# Minibinder design against a Burkholderiales helix-turn-helix regulator

The target was a helix-turn-helix transcriptional regulator from Burkholderiales, a family whose members typically bind DNA. The binder was a minibinder of 89 residues. None of the binders on this page was made or assayed: the structures and the binding outcomes alike are computed predictions.

Target sequence: MLREERKKLRNEPPKNLTAHEYAIAIEVALKREIGASRHAVKTLCKLTNASERTVQNWLAGVRGPSAVHLILLAQNFSSVRSTIMFLSGQEGQYAVGSEIIVDLLFEAIALLTQQ

Starting design: SDRAVALLRLVKRFLERMVRAAIRNINNPASRRAARRYIFRLFGPLPSILFDEDESPDELRDMSLEQAIRALRRTLERIDRLIAEAAAQ

The predicted pose of the binder on its target:
């Protein structure tokens, strides 16, 4: 009985977005739109009233924005709005461009090949 | 690596949802056309590591939606293998 339940759990697809996945998705969106330079950090601080450390954590994919910060970012960046639609999982909605998928795949493969 | 796993899981999440939606709406002519167009457009720029040697852009151009869905399922299997590889690093 325990072996069968463990087997079922191992074979089940991941159902929930993790905090780490969220952080990475927003990082990719921000870098695509504004980059990760010192200017980008200052701009994001001004737009959100977040600390430099907080913004640096967003750009490093360490921690995703809070709900209020996410809304402020979405007001200013179409990439963030598109990412929210991507993460919210609207099936049958082809509003998310294929370029987001390609970007994620190329980065993942680059990491696996240590490039 | 944790980052590679997160990136691949995000892609997997999206592609699985796309497959499920395509199957759910398979009898709607407008939905069939939209899904087929999107899948064909998606496969063009994807890294070659996700394809068999005999899967070419020309073959993808002539695929039915059902064939495109099968190709996507094979790609998802390859993504699962890449996730396992990334998790082992």
């Amino acid at each position: 009985m325990l072996r069968e339940e463990r087997k079922k759990l191992r074979n089940e697809p991941p159902k929930n977005l993790t905090a780490h996945e969220y952080a990475i998705a927003i990082e990719v969106a921000l870098k695509r739109e504004i980059g990760a330079s010192r200017h980008a950090v200052k701009t994001l601080c001004k737009l959100t009233n977040a600390s430099e450390r907080t913004v640096q954590n967003w750009l490093a994919g360490v921690r995703g924005p809070s709900a209020v910060h996410l809304i402020l970012l979405a007001q200013n960046f179409s990439s963030v709005r598109s990412t929210i639609m991507f993460l919210s999982g609207q099936e049958g909605q082809y509003a998310v461009g294929s370029e987001i998928i390609v970007d994620l795949l190329f980065e993942a493969i680059a990491l696996l090949t240590q490039q | 690596s944790d980052r590679a796993v997160a990136l691949l899981r995000l892609v997997k999440r999206f592609l699985e949802r796309m497959v499920r939606a395509a199957i759910r709406n398979i009898n709607n002519p407008a939905s069939r056309r939209a899904a087929r167009r999107y899948i064909f457009r998606l496969f063009g720029p994807l890294p070659s590591i996700l394809f068999d040697e005999d899967e070419s852009p020309d073959e993808l151009r002539d695929m039915s939606l059902e064939q495109a869905i099968r190709a996507l399922r094979r790609t998802l299997e390859r993504i699962d293998r890449l996730i396992a590889e990334a998790a082992a690093q």

The modelled site on the target was largely greasy. Its center was a helical stretch containing Ile101, Val102, Leu104, Leu105, Phe106, Ala108, Ile109, Leu111 and Leu112, flanked by Ile24, Ala25 and Phe86. Acidic residues (Glu21, Glu27, Glu91, Glu107) lay around it, and Tyr94 and Ser98 marked another edge. In the starting design, the binder's helix 1 supplied most of the contacts, with Leu7, Leu8, Leu10, Val11 and Phe14 packed against the target and Arg3 in salt bridges with target Glu27 and Glu107. Helix 2 and the loop after it covered Tyr94, Ser98 and the Val102 to Ile109 region, while Leu82 on helix 4 reached Leu112.

Each step below was compared with the incumbent, meaning the best design up to that point. Most steps paired two substitutions, so an outcome belongs to the pair unless stated otherwise.

1. Step 1 made the substitutions Leu42Tyr and Pro45Trp, both on helix 2. The double mutant was classified, by prediction, as affinity-reducing. Leu42 had packed on the target's Ser98 and Ile101; Tyr42 only grazed Ser98. Trp45 gave up target Val102 for Leu105 and Phe106, and the binder's Met18 lost its contact with Tyr94. The loss of a purely nonpolar side chain beside Ile101 may have contributed. The starting design remained the incumbent.

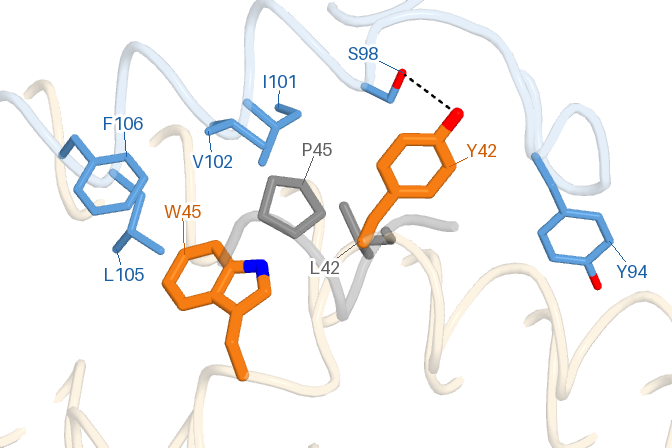
Leu42Tyr and Pro45Trp, with the old side chains in gray, the new ones in orange and the target's Tyr94, Ser98, Ile101, Val102, Leu105 and Phe106 in blue. The close-ups each come from a single predicted structure, whose polar contacts are dashed; only those that persist from model to model count as bonds in the text.

2. Step 2 made the substitutions Ala34Tyr, on helix 2, and Gln89Trp, at the C-terminal end. Under this pair, the interface with the target was predicted to become weaker. Tyr34 still packed on the target's Tyr94, as Ala34 had. Trp89 turned a slight touch on Leu112 into packing on Leu111, Leu112 and Gln115. Contacts were gained overall, so they do not explain the result. The incumbent stood.

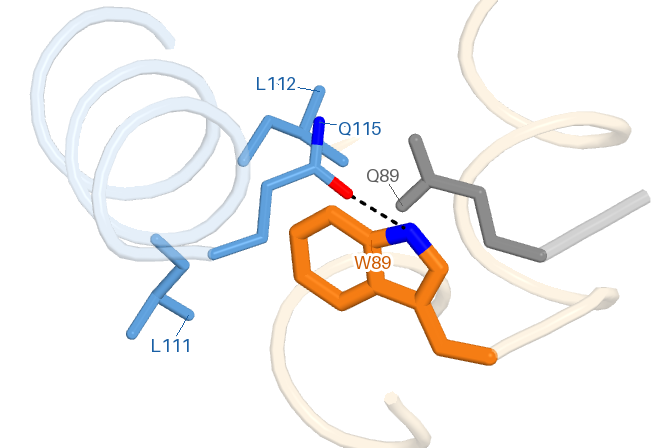
Gln89Trp beside the target's Leu111, Leu112 and Gln115.

3. Step 3 made the substitutions Arg24Gln, on helix 1, and Ile49Gln, in the loop after helix 2. Together they were predicted to render the binder more potent at binding the target. Arg24 had formed a salt bridge with target Glu91, and Gln24 made no lasting contact. Gln49 kept the packing on target Ile109 that Ile49 had made. Elsewhere, the binder's Pro47 and Ile79 came to pack on Leu105, which may have helped, though the lost salt bridge points the other way. Both substitutions were carried forward in the new incumbent.

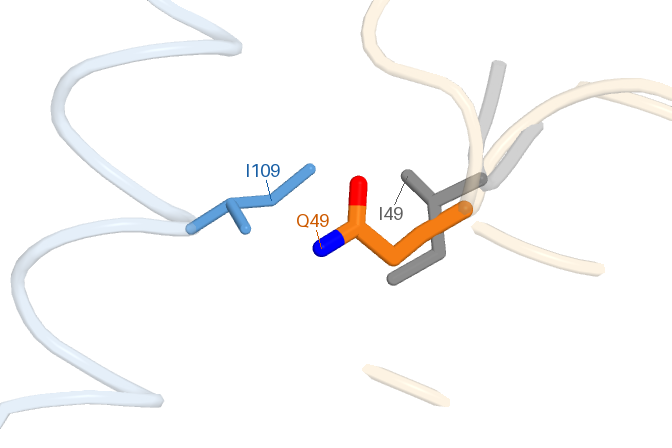
Ile49Gln beside the target's Ile109.

4. Step 4 made the substitutions Leu15Tyr, on helix 1, and Ala86Leu, on helix 4. This variant was predicted likely to bind the target far less avidly than the incumbent. Leu15 had brushed target Ile101 and Ala86 had brushed Leu112; neither replacement held any contact. The binder's Val11 and Leu42 also stopped packing on Ile101, and Ala4 lost Leu112. Both new side chains were larger, so crowding is a possible cause. The incumbent was kept.

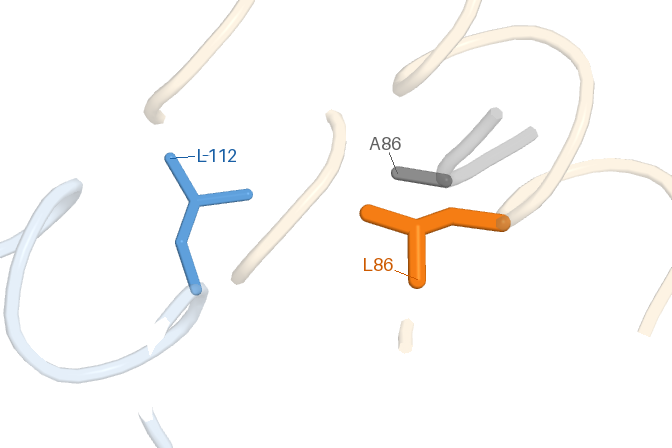
Ala86Leu, with the target's Leu112 drawn.

5. Step 5 made the substitutions Leu7Met, on helix 1, and Pro45Arg, on helix 2. The predicted change in binding was an increase. Met7 packed on the same target residues as Leu7 had: Ile24, Leu104, Glu107 and Ala108. Arg45 likewise kept Pro45's packing on Val102. Ala21 gained packing on target Tyr94 and a hydrogen bond to it through its own backbone, but the side chains of Arg13 and Tyr38 lost hydrogen bonds to the target's backbone at Asn16 and Val96. With gains and losses mixed, the contacts give no clear reason. Both substitutions joined the incumbent.

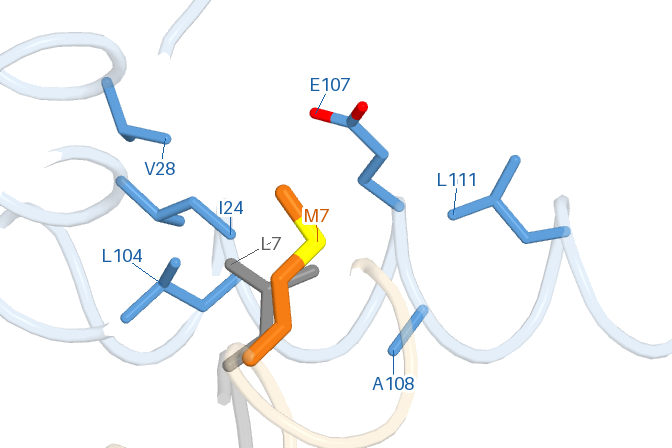
Leu7Met among the target's Ile24, Val28, Leu104, Glu107, Ala108 and Leu111.

6. Step 6 made the substitutions Leu8Arg, on helix 1, and Ile26Thr, in the loop that follows it. The double mutant was classified, by prediction, as strongly affinity-reducing. Leu8 had packed on target Ala108; Arg8 instead packed on Leu112 and hydrogen-bonded to its backbone. Thr26 kept the packing on target Leu2 and added a hydrogen bond to the target's Arg6. The whole pose shifted, however, and the binder's Arg3 lost its salt bridge with Glu107. A charged side chain probably suited this greasy patch poorly. The incumbent was unchanged.

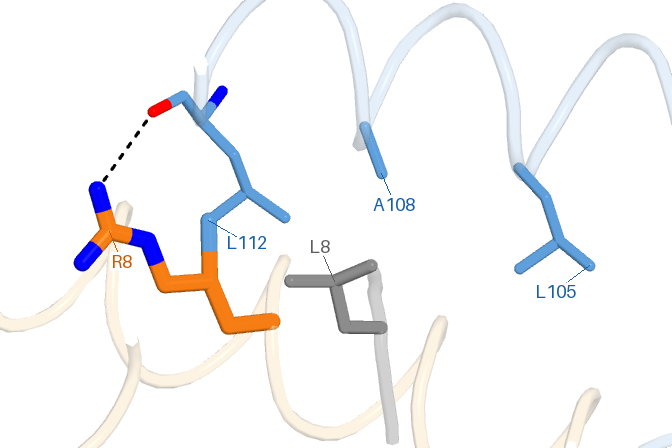
Leu8Arg beside the target's Leu105, Ala108 and Leu112.

7. Step 7 made the substitutions Arg45Glu, on helix 2, and Pro47Arg, in the loop just after it. Under this pair, the interface with the target was predicted to become weaker. Arg45 had packed on target Val102, which Glu45 merely grazed along with Ser98. Pro47 had packed on Leu105, Phe106 and Ile109, and Arg47 kept none of these contacts. Swapping a nonpolar side chain for a charged one beside three greasy residues plausibly hurt. The incumbent held.

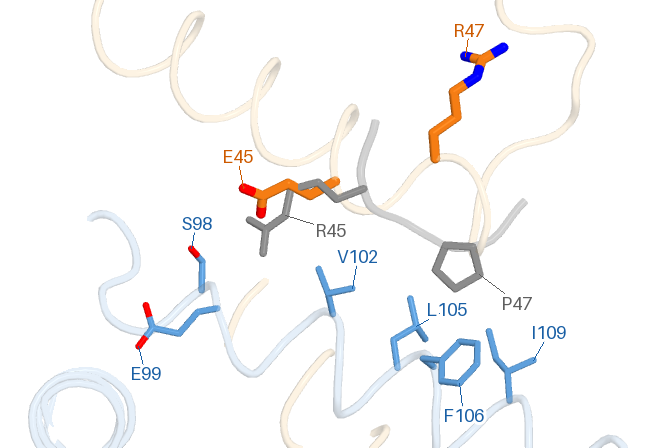
Arg45Glu and Pro47Arg, with the target's Ser98, Glu99, Val102, Leu105, Phe106 and Ile109.

8. Step 8 made the substitutions Ser1Ile, at the N-terminus, and Val11Ile, on helix 1. Together they were predicted to render the binder far less potent at binding the target. Ile1 shifted a faint touch from target Leu111 to Leu112. Ile11 kept Val11's packing on Ile101 and Leu105 and added Leu104. Pro47 lost Ile109, but the binder's Leu46 gained Leu105. These contacts do not account for so large a drop. The incumbent stayed in place.

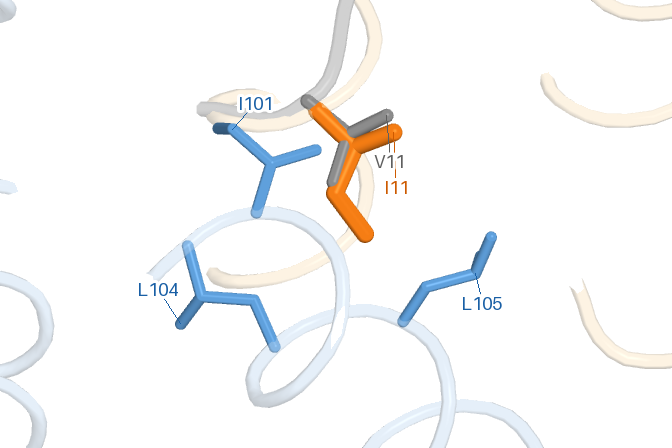
Val11Ile beside the target's Ile101, Leu104 and Leu105.

9. Step 9 made the substitutions Asp2Glu, near the start of helix 1, and Arg70Lys, on helix 4. This variant was predicted likely to bind the target more avidly than the incumbent. Both substitutions preserved charge. Glu2 touched target His20 as lightly as Asp2 had, while Lys70 lost Arg70's packing on the target's Met1. The gains were on helix 2: Ala34 packed on Tyr94, Leu42 packed on Ile101, and Tyr38's side chain hydrogen-bonded to the backbone of Val96. Those contacts may have helped, although helix 1 lost some of its own. Both substitutions were carried forward.

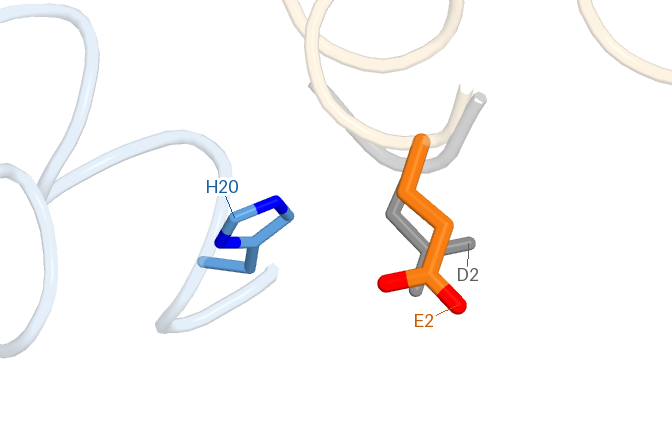
Asp2Glu beside the target's His20.

10. Step 10 made the substitutions Leu8Phe, on helix 1, and Arg81Glu, on helix 4. The predicted change in binding was a decrease. Leu8 had packed on target Ala108 alone, whereas Phe8 also reached Leu105, Ile109 and Leu112. Position 81 had no lasting contact before or after. Meanwhile Val11 lost Leu104, Met18 lost Tyr94, and Tyr38 lost its hydrogen bond to the Val96 backbone. The bulkier aromatic ring may have displaced its neighbors. The incumbent was retained.

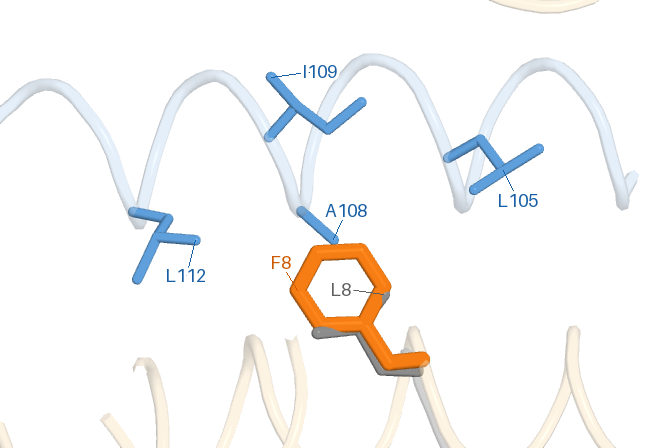
Leu8Phe, from the pair with Arg81Glu, beside the target's Leu105, Ala108, Ile109 and Leu112.

11. Step 11 made the substitutions Leu8Phe and Gln24Arg, both on helix 1; the second restored the starting residue at position 24. The double mutant was classified, by prediction, as affinity-reducing. Phe8 made the same broad set of contacts as in step 10, and Arg24 recovered its salt bridge with target Glu91. Val11 again lost Leu104, while Ala4 lost Ala108 and Ala34 lost Tyr94. Regaining an opposite-charge pair evidently did not offset whatever the rest of the change cost in the prediction. The incumbent stood.

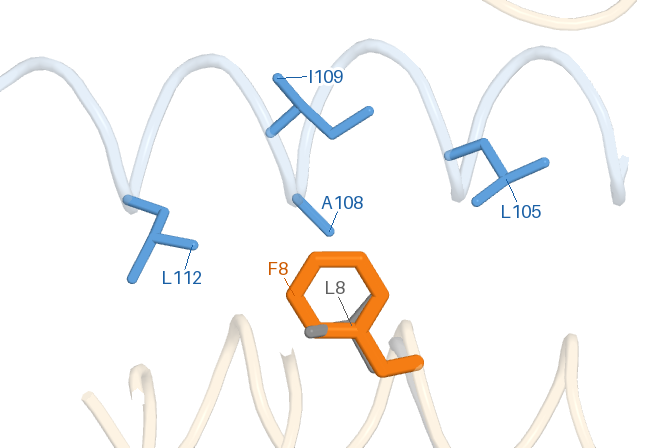
Leu8Phe, from the pair with Gln24Arg, beside the target's Leu105, Ala108, Ile109 and Leu112.

12. Step 12 made the substitutions Leu8Phe, on helix 1, and Leu76Ile, on helix 4. Under this pair, the interface with the target was predicted to become weaker. Phe8 once more packed on Leu105, Ala108, Ile109 and Leu112, and position 76 made no lasting contact with either residue. Val11 lost Leu104, as in both earlier Phe8 variants, and Leu10 lost target Phe86. With three different partners giving the same direction, the larger ring at position 8 is a reasonable suspect, though it was never tried alone. The incumbent was kept.

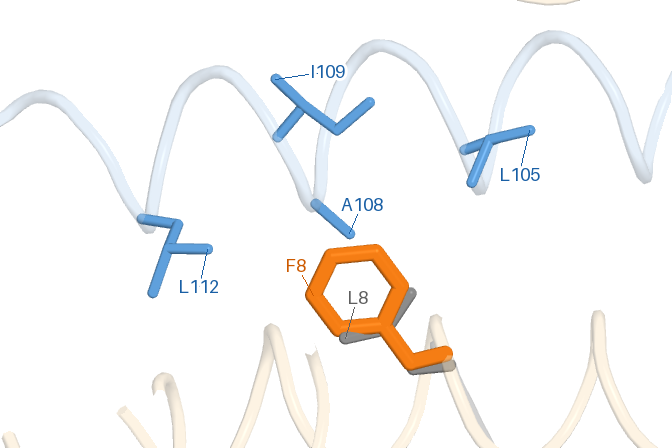
Leu8Phe, from the pair with Leu76Ile, beside the target's Leu105, Ala108, Ile109 and Leu112.

13. Step 13 made the substitutions Ser1Met, at the N-terminus, and Leu82Ile, on helix 4. Together they were predicted to render the binder less potent at binding the target. The new Met1 of the binder only brushed Leu112, much as Ser1 had brushed Leu111. Leu82 had packed on target Leu112, and Ile82 barely reached it. Gln89 also lost its side-chain hydrogen bond to the Leu112 backbone. The differently branched side chain at position 82 may have fitted Leu112 less well. The incumbent did not change.

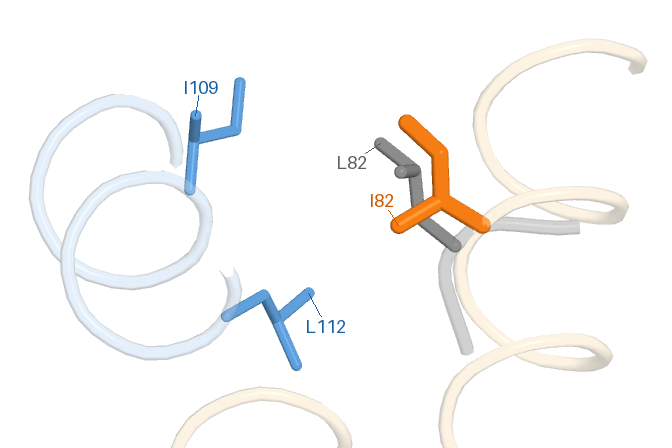
Leu82Ile beside the target's Ile109 and Leu112.

14. Step 14 made the substitutions Met7Val and Ala21Leu, both on helix 1. This variant was predicted likely to bind the target far less avidly than the incumbent. Met7 had packed on Ile24, Leu104, Glu107 and Ala108; Val7 retained only the first two. Leu21 turned a glancing touch on target Tyr94 into real packing. The shorter side chain at position 7 probably covered too little of the target, but the contribution of Leu21 cannot be separated. The incumbent remained.

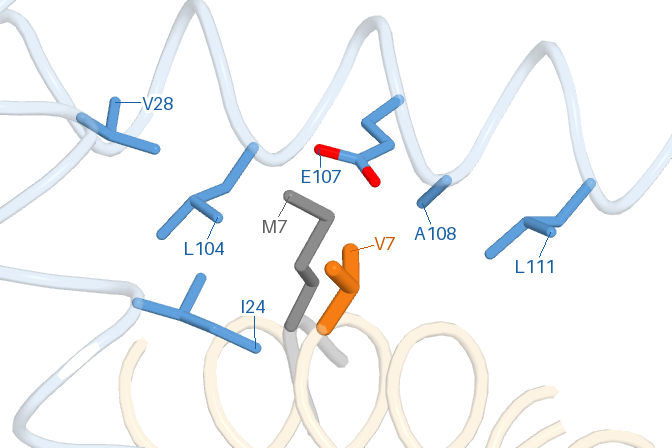
Met7Val among the target's Ile24, Val28, Leu104, Glu107, Ala108 and Leu111.

15. Step 15 made the substitutions Leu8Glu and Val11Phe, both on helix 1. The predicted change in binding was a large decrease. In the incumbent, Leu8 packed on target Ala108, and Val11 on Ile101, Leu104 and Leu105. The variant's modelled placement was too uncertain for its new contacts to be read. A negative charge and a much larger ring, introduced together into a greasy surface, could plausibly have upset the fit. The incumbent was unaffected.

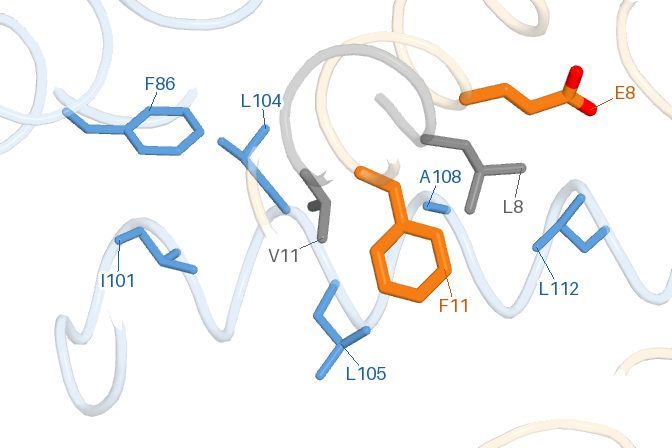
Leu8Glu and Val11Phe, with the target's Phe86, Ile101, Leu104, Leu105, Ala108 and Leu112.

16. Step 16 made the substitutions Arg45Phe, on helix 2, and Lys70Leu, on helix 4. The double mutant was classified, by prediction, as strongly affinity-reducing. Arg45 had packed on target Val102 and hydrogen-bonded to Ser98; Phe45 kept only the packing, since its side chain cannot hydrogen-bond in that way. Position 70 had no lasting contact before or after. Leu42 also lost Ile101, and Ala34 lost Tyr94. The missing polar contact may be part of the reason. The incumbent held.

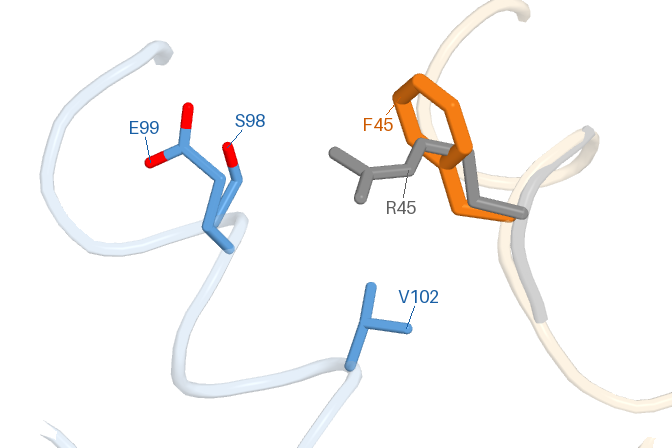
Arg45Phe beside the target's Ser98, Glu99 and Val102.

17. Step 17 made the substitutions Met7Leu and Val11Ile, both on helix 1; the first restored the starting residue. Under this pair, the interface with the target was predicted to become much weaker. Leu7 packed on the same four target residues as Met7. Ile11 kept Leu104 and Leu105 but lost Ile101, and Tyr38 lost its hydrogen bond to the Val96 backbone. The extra bulk at position 11 may have fitted poorly, as it may have in step 8. The incumbent stood.

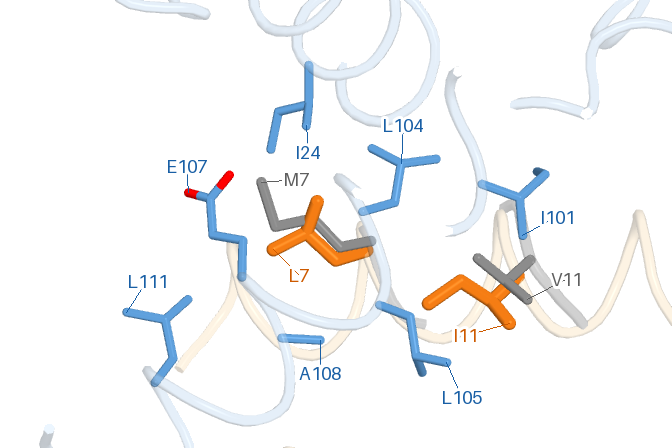
Met7Leu and Val11Ile, with the target's Ile24, Ile101, Leu104, Leu105, Glu107, Ala108 and Leu111.

18. Step 18 made the substitutions Val19Trp, on helix 1, and Pro47Tyr, in the loop after helix 2. Together they were predicted to render the binder less potent at binding the target. Trp19 packed on target Glu5, where Val19 had made no lasting contact. Tyr47, however, lost all of Pro47's packing on Leu105, Phe106 and Ile109, and neighboring Gln49 lost Ile109 too. The loss of this nonpolar loop contact is a likely contributor. The incumbent was retained.

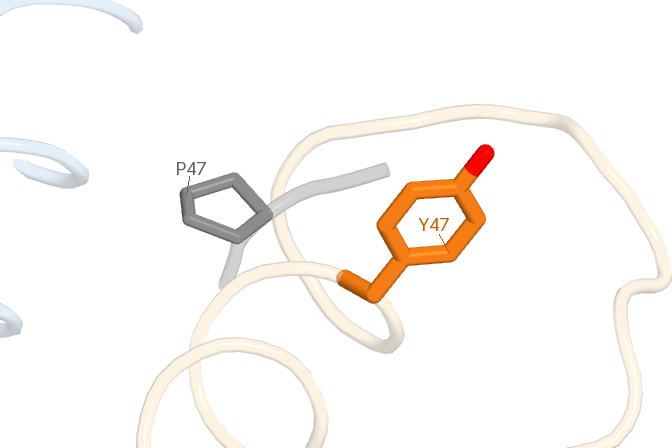
Pro47Tyr, with the old binder laid onto the new pose and no target residue close enough to be drawn.

19. Step 19 made the substitutions Leu50Val, in the loop after helix 2, and Ala86Gln, on helix 4. This variant was predicted likely to bind the target less avidly than the incumbent. Val50 still packed on target Leu105, and Gln86 still packed on Leu112. The losses lay on helix 2, where Ala34 let go of Tyr94 and Leu42 of Ile101, while Tyr38's hydrogen bond moved from the Val96 backbone to that of Tyr94. Nothing at the two substituted positions explains the result. The incumbent was unchanged.

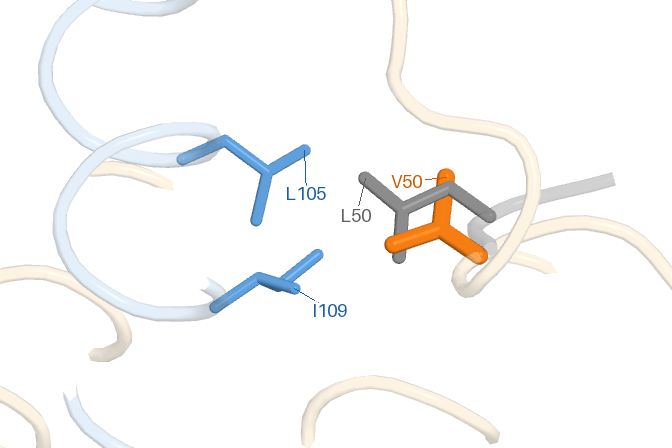
Leu50Val beside the target's Leu105 and Ile109.

The best design overall was therefore the incumbent set in step 9. It carried Asp2Glu, Leu7Met, Arg24Gln, Pro45Arg, Ile49Gln and Arg70Lys, and was predicted to bind far better than the starting design.

Final design: SERAVAMLRLVKRFLERMVRAAIQNINNPASRRAARRYIFRLFGRLPSQLFDEDESPDELRDMSLEQAIKALRRTLERIDRLIAEAAAQ

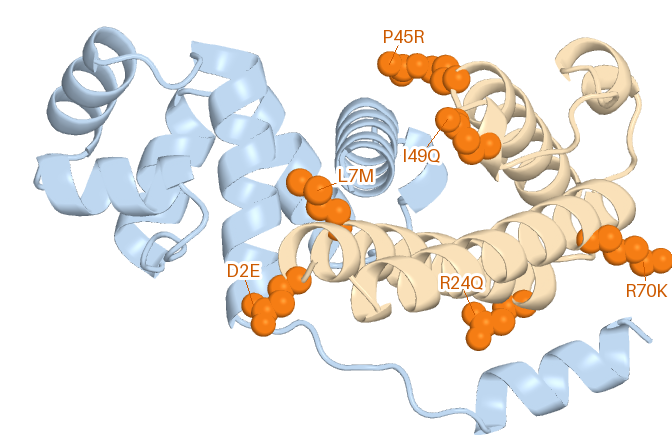
The whole final complex, with the target in pale blue, the binder in pale orange and the side chains that differ from the start as orange spheres.

What the predictions favored for this target was a snug, nonpolar helix 1 with polar groups toward the edges. Position 7 sat against Ile24, Leu104 and Ala108, and called for a long, nonpolar side chain: Met was preferred, while the pairs containing Val or a return to Leu fared far worse. Position 8 favored Leu. Phe fared worse with three different partners despite touching more of the target, and the pairs bringing in Arg or Glu fared far worse. Position 11 favored Val; Ile failed in two pairs and Phe in one, which suggests little room for extra bulk.

On helix 2, position 45 favored Arg, which packed on Val102 and hydrogen-bonded to Ser98 in the final model. Pairs placing Glu or Phe there did worse. Leu42 beside Ile101 and Pro47 against Leu105, Phe106 and Ile109 looked worth keeping, as did Leu82 against Leu112. Gln was accepted at positions 24 and 49, although those two changes arrived together.

Arg3, with its salt bridges to Glu27 and Glu107, was never varied, so its value rests on the modelled contacts alone. The predictions advise against putting charge into the greasy center, adding bulk to helix 1 where it is already packed, and judging a change by the number of contacts it gains. Because nearly every outcome came from a pair, these preferences are best treated as leads to be tested one substitution at a time.